# Fitting a Small Binder to a PfkB Kinase

A phenylalanine sits on a strand of our target, its aromatic ring close to an alanine and a proline, with charged side chains farther out. That patch belongs to a carbohydrate kinase PfkB domain-containing protein from Thermodesulfobacteriota, and facing it is a 67-residue minibinder that presents four strands. Every structure and binding effect we discuss is computed, not measured.

Here is the target: MRVVGSGALNLDFFYQIEDLRLLKCAKGLTPGGEVWGSRKEFDALREELEQKGHFIAQSGGGSAANTIFALKLWGFETGFIGIVGADEEGDTILAELEGTDLSRVIRQGYSACCLIIIDAQKDRAIFVSPHSEEAKLASFSCKTSSDEWLHLSSLITNEGFYFHDKLKQNHSGISSIDPGEIYAQRGFAALKNFFRKAKIVFLTSQELEKLKVAPEDIAALGPELFLKRGEKGALLFNSQVKNIPPETPPKIVDNTGAGDVFDAGVIAGVLSGLSKEKAGKLGAAMAALSLRDYGRRGYPEREEFLNQLKEASYD

And here is the starting binder: SNSIMVQVPYEGKIISIYVYKFKGKYYMYIIIKEGNDVDTEFIELTEEEYKEYFALLEEIEEEQKRQ

Each round changes the working design, meaning the best one so far.

## The middle strands and the target's helix

We begin with phenylalanine in place of Tyr29, on the binder's third strand. The tyrosine hydrogen-bonds to the target's Ser205 and rests against Leu208, Leu227, Arg229 and Leu235. We try the swap, and predicted binding drops. No reliable pose emerges, but phenylalanine lacks only the hydroxyl, so the bond to Ser205 probably matters.

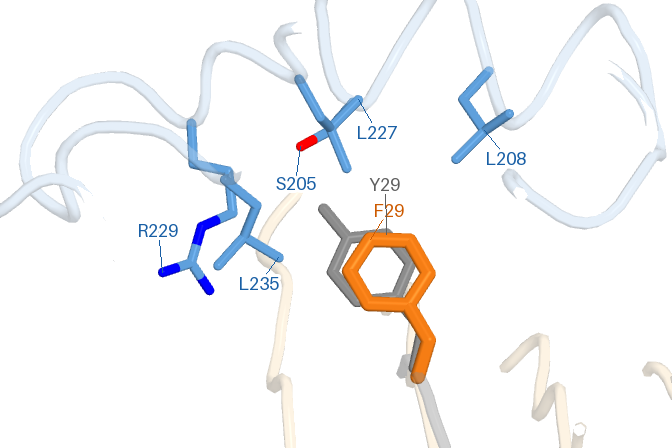
Phenylalanine (orange) in place of Tyr29 (gray), with the target's Ser205, Leu208, Leu227, Arg229 and Leu235 in blue. Only one of the repeated predictions is pictured each time, with dashes for its possible hydrogen bonds; only those that persist from model to model count as bonds in the text.

Next comes arginine in place of Ser16, a second-strand residue that just grazes the target's Glu209. It seems, from the prediction, that this variant binds less strongly than the working design. You might expect a salt bridge, but the pose is too uncertain to show one. Perhaps arginine is too bulky here.

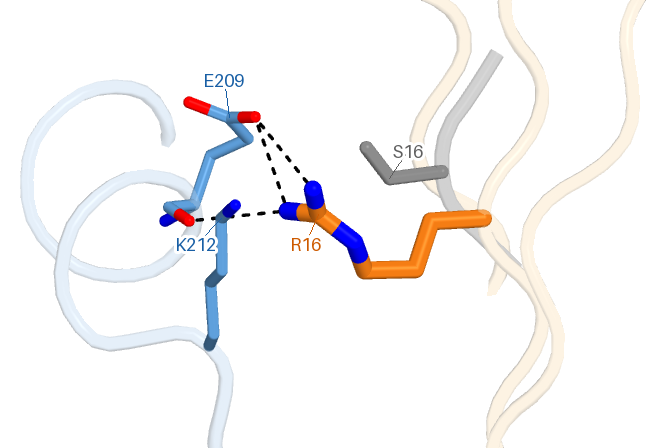
Arginine in place of Ser16, near the target's Glu209 and Lys212.

Now take valine in place of Ile31, which leans from the third strand onto the target's Ser205 and Glu209. Note that this swap weakens predicted affinity. We cannot place the valine with confidence, but it is one carbon smaller and may fall short of the helix.

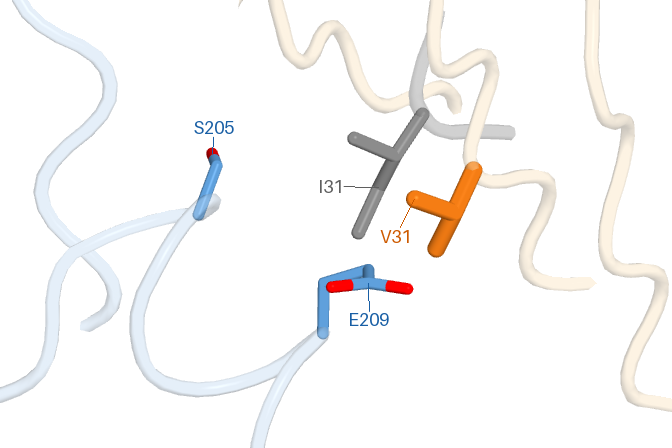
Valine in place of Ile31, beside the target's Ser205 and Glu209.

Back at the light contact with the target's Glu209, we put aspartate in place of Ser16. Given this swap, the model would expect greatly diminished binding. There is no dependable pose, though repulsion between the acids is plausible. Since both charges fare worse, the position may prefer something small and neutral.

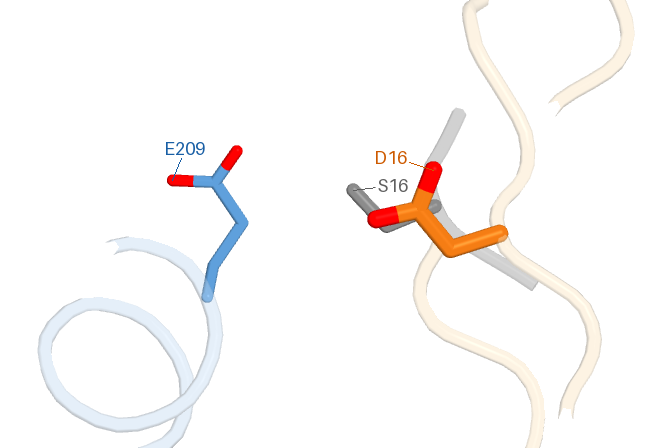
Aspartate in place of Ser16, near the target's Glu209.

Along the same strand, consider tryptophan in place of Tyr18. The tyrosine hydrogen-bonds to the backbone of the target's Leu208 and lies against Val213 and Ala214. Relative to the working design, this variant is predicted to bind better, and we keep it. Tryptophan covers Leu208, Glu209, Val213 and Ala214, and its hydrogen bond goes to the Val213 backbone. The broader ring likely buries more surface while still offering a donor.

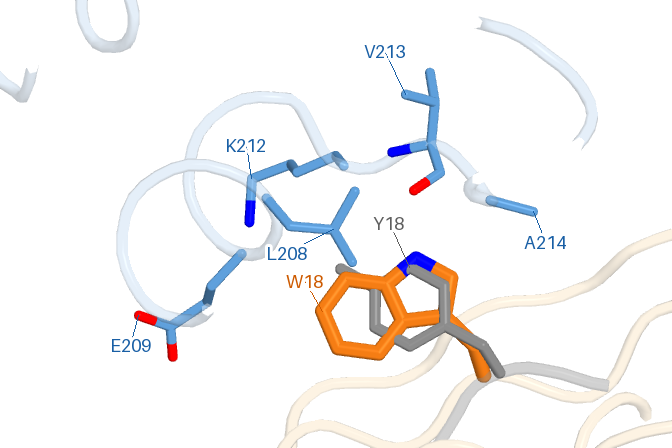
Tryptophan in place of Tyr18, with the target's Leu208, Glu209, Val213 and Ala214.

## The outer strands and the target's loops

On the fourth strand, we put proline in place of Asp39, which forms a salt bridge with the target's Lys232. Following this swap, the modelled complex is less stable. Its geometry is unclear, but proline removes the charge and suits strands poorly, and either could hurt.

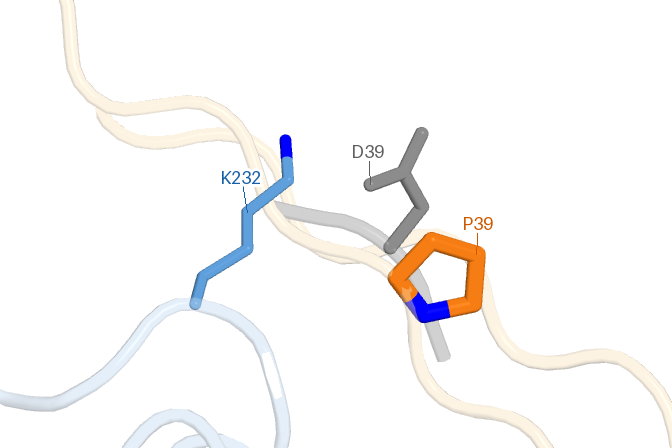
Proline in place of Asp39, near the target's Lys232.

This round pairs tyrosine in place of Ser3 with serine in place of Tyr20. Ser3, on the first strand, brushes the target's Ala214 and Asp217; Tyr20, on the second, sits against Ala214, Pro215 and Phe237, our opening phenylalanine. We try the pair, and binding falls, according to the model.

Tyr3 now contacts Ala214 and hydrogen-bonds to Asp217, while Ser20 bonds to the target's Glu216. However, the packing at position 20 disappears, and the binder's Trp18 loses touch with Glu209. The new polar bonds probably cannot repay the lost burial, though we cannot separate the swaps.

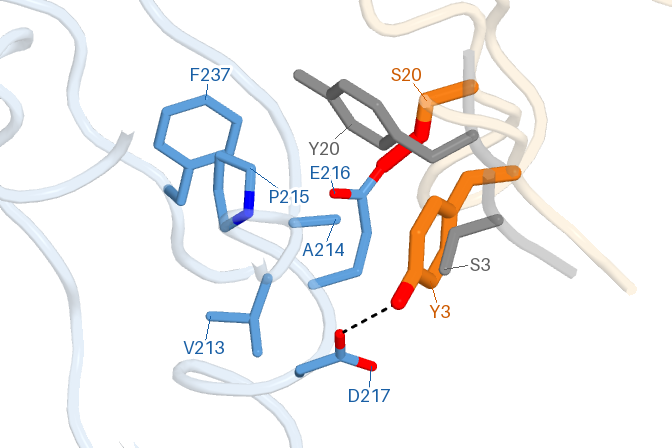
Tyrosine in place of Ser3 and serine in place of Tyr20, with the target's Ala214, Pro215, Glu216, Asp217 and Phe237.

What about tyrosines in place of both Lys21 and Lys23? The first, on the second strand, skims the target's Glu216; the other, in a loop, rests on Ser239. This variant seems, by prediction, to bind far less strongly than the working design. No trustworthy pose explains why, although losing positive charge near an acidic stretch could contribute.

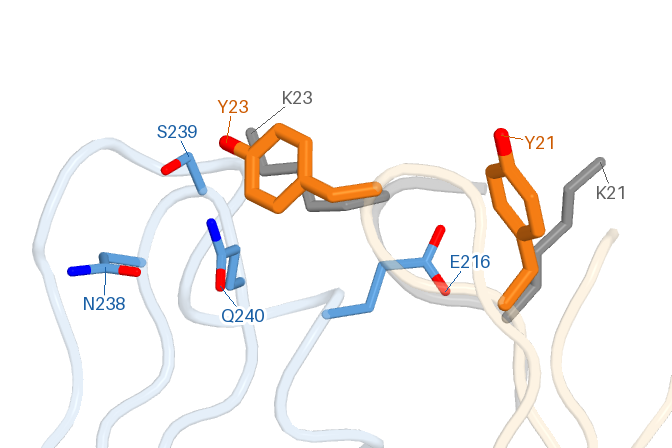
Tyrosines in place of Lys21 and Lys23, near the target's Glu216, Asn238, Ser239 and Gln240.

Over on the first strand, we have phenylalanine in place of Gln7, whose amide hydrogen-bonds to the target's Glu209. The thing to note is that computed affinity weakens. The new contacts are uncertain, but a nonpolar ring cannot supply that bond and probably makes a poor neighbour for a carboxylate.

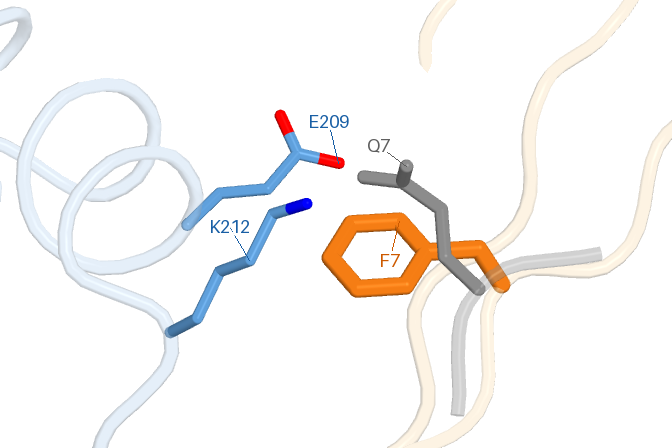
Phenylalanine in place of Gln7, beside the target's Glu209 and Lys212.

Now comes methionine in place of Lys21, at that glancing contact with the target's Glu216. Given methionine, the model would expect essentially unaltered binding, so the working design stays. Methionine touches Glu216 just as lightly, and the binder's Ser16 settles against Glu209. The charge at position 21 appears dispensable, so its loss alone is unlikely to explain the double-tyrosine result.

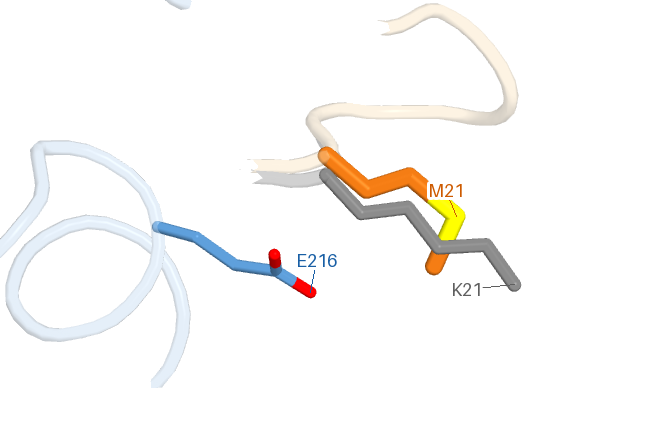
Methionine in place of Lys21, near the target's Glu216.

## The third and fourth strands

Here we combine asparagine in place of Ile31 with isoleucine in place of Phe42. Ile31 meets the target's Ser205 and Glu209, while Phe42, on the fourth strand, covers Leu235 and Val241. Relative to the working design, the pair is expected to bind far worse. No convincing arrangement is found. Both swaps reduce nonpolar surface, and either or both may be responsible.

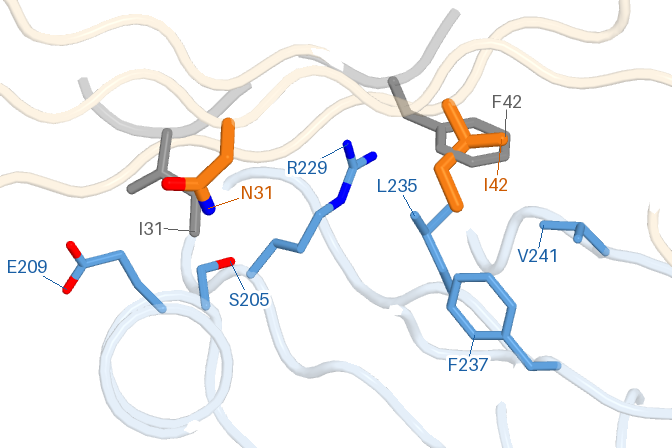
Asparagine in place of Ile31 and isoleucine in place of Phe42, with the target's Ser205, Glu209, Leu235 and Val241.

We revisit the salt bridge to the target's Lys232 with tyrosine in place of Asp39. Following this change, the complex is predicted to be less stable. Again the pose is unsettled. Tyrosine generally suits strands, so the simplest explanation covering both it and proline is the missing negative charge.

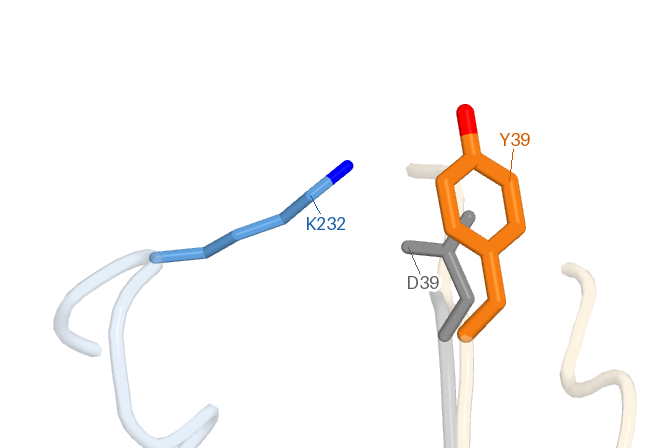
Tyrosine in place of Asp39, near the target's Lys232.

Next, serine in place of Asn36 arrives with leucine in place of Glu41. Asn36 reaches from a loop to hydrogen-bond with the backbone of the target's Gly32, and Glu41, on the fourth strand, makes its own salt bridge to Lys232. We try them together; modelled binding rises, and both join the working design.

Ser36 has no lasting target contact, Leu41 only brushes Arg229 and Lys232, and the binder's Lys33 now lies against the target's Glu209. These contacts do not readily explain the gain, and neither swap can claim it alone.

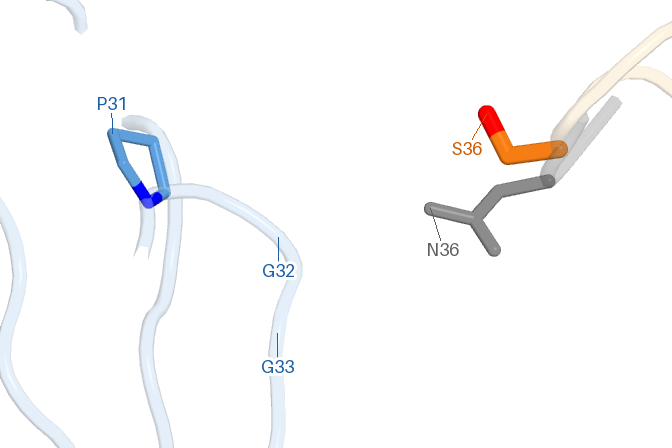
Serine in place of Asn36, near the target's Pro31, Gly32 and Gly33.

## The aromatic face

Consider glutamate in place of Tyr29, together with leucine in place of Phe42. Tyr29 currently bonds to the target's Ser205 and nestles among Leu208, Leu227 and Arg229; Phe42 still covers Leu235 and Val241. It seems from the model that this variant binds much less strongly than the working design. Without a credible pose, we can only infer that a charge among leucines, the loss of the rings, or both are costly.

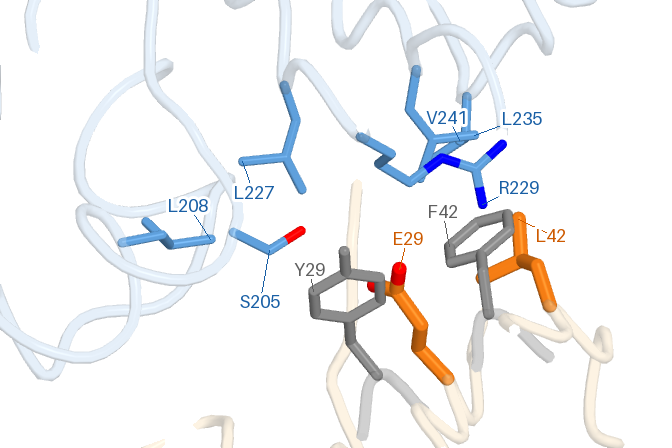
Glutamate in place of Tyr29 and leucine in place of Phe42, with the target's Ser205, Leu208, Leu227, Arg229, Leu235 and Val241.

On the second strand, we put phenylalanine in place of Tyr20, which lies against the target's Ala214, Pro215 and Phe237. Note the effect: predicted affinity improves greatly, and we keep the swap. The ring retains the same partners. Elsewhere, the binder's Tyr29 and the backbone of its Thr40 gain hydrogen bonds to the target's Arg229, while Tyr29 leaves Leu208. This nonpolar patch probably welcomes a ring without a hydroxyl, which may let the sheet settle differently.

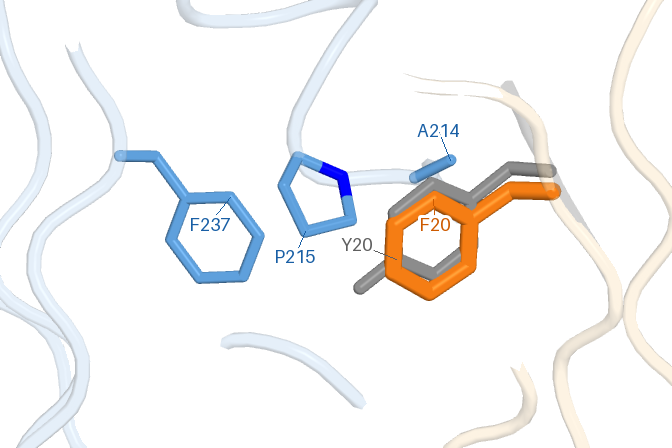
Phenylalanine in place of Tyr20, against the target's Ala214, Pro215 and Phe237.

## The whole interface

The best design carries tryptophan in place of Tyr18, phenylalanine in place of Tyr20, serine in place of Asn36 and leucine in place of Glu41. It is predicted to bind far better than the start, with a confidently modelled interface.

Its sequence is: SNSIMVQVPYEGKIISIWVFKFKGKYYMYIIIKEGSDVDTLFIELTEEEYKEYFALLEEIEEEQKRQ

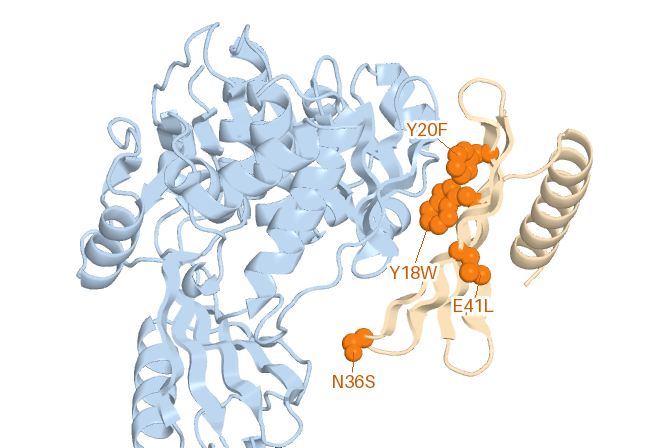
The final complex, with the target pale blue, the binder pale orange and the changed side chains as orange spheres.

So what does this target want? The predictions favor an aromatic face on the binder: phenylalanine at 20 against the target's Phe237, tryptophan at 18 bonding to the Val213 backbone, and tyrosine at 29 bonding to Ser205 and Arg229. A hydroxyl seems worthwhile where it has a partner. The binder's Phe22, Tyr27 and Phe42 extend that face around the target's Val241, though none is tested alone.

Around the rings, the predictions favor glutamine at 7 and a small serine at 16 facing the target's Glu209, isoleucine at 31 against Ser205, and aspartate at 39 paired with Lys232. Serine at 36 and leucine at 41 are supported only together. They argue against charging position 16, shortening 31, removing the acid at 39, putting tyrosines at both 21 and 23, or, judging from paired swaps, trading the interface's rings for smaller side chains.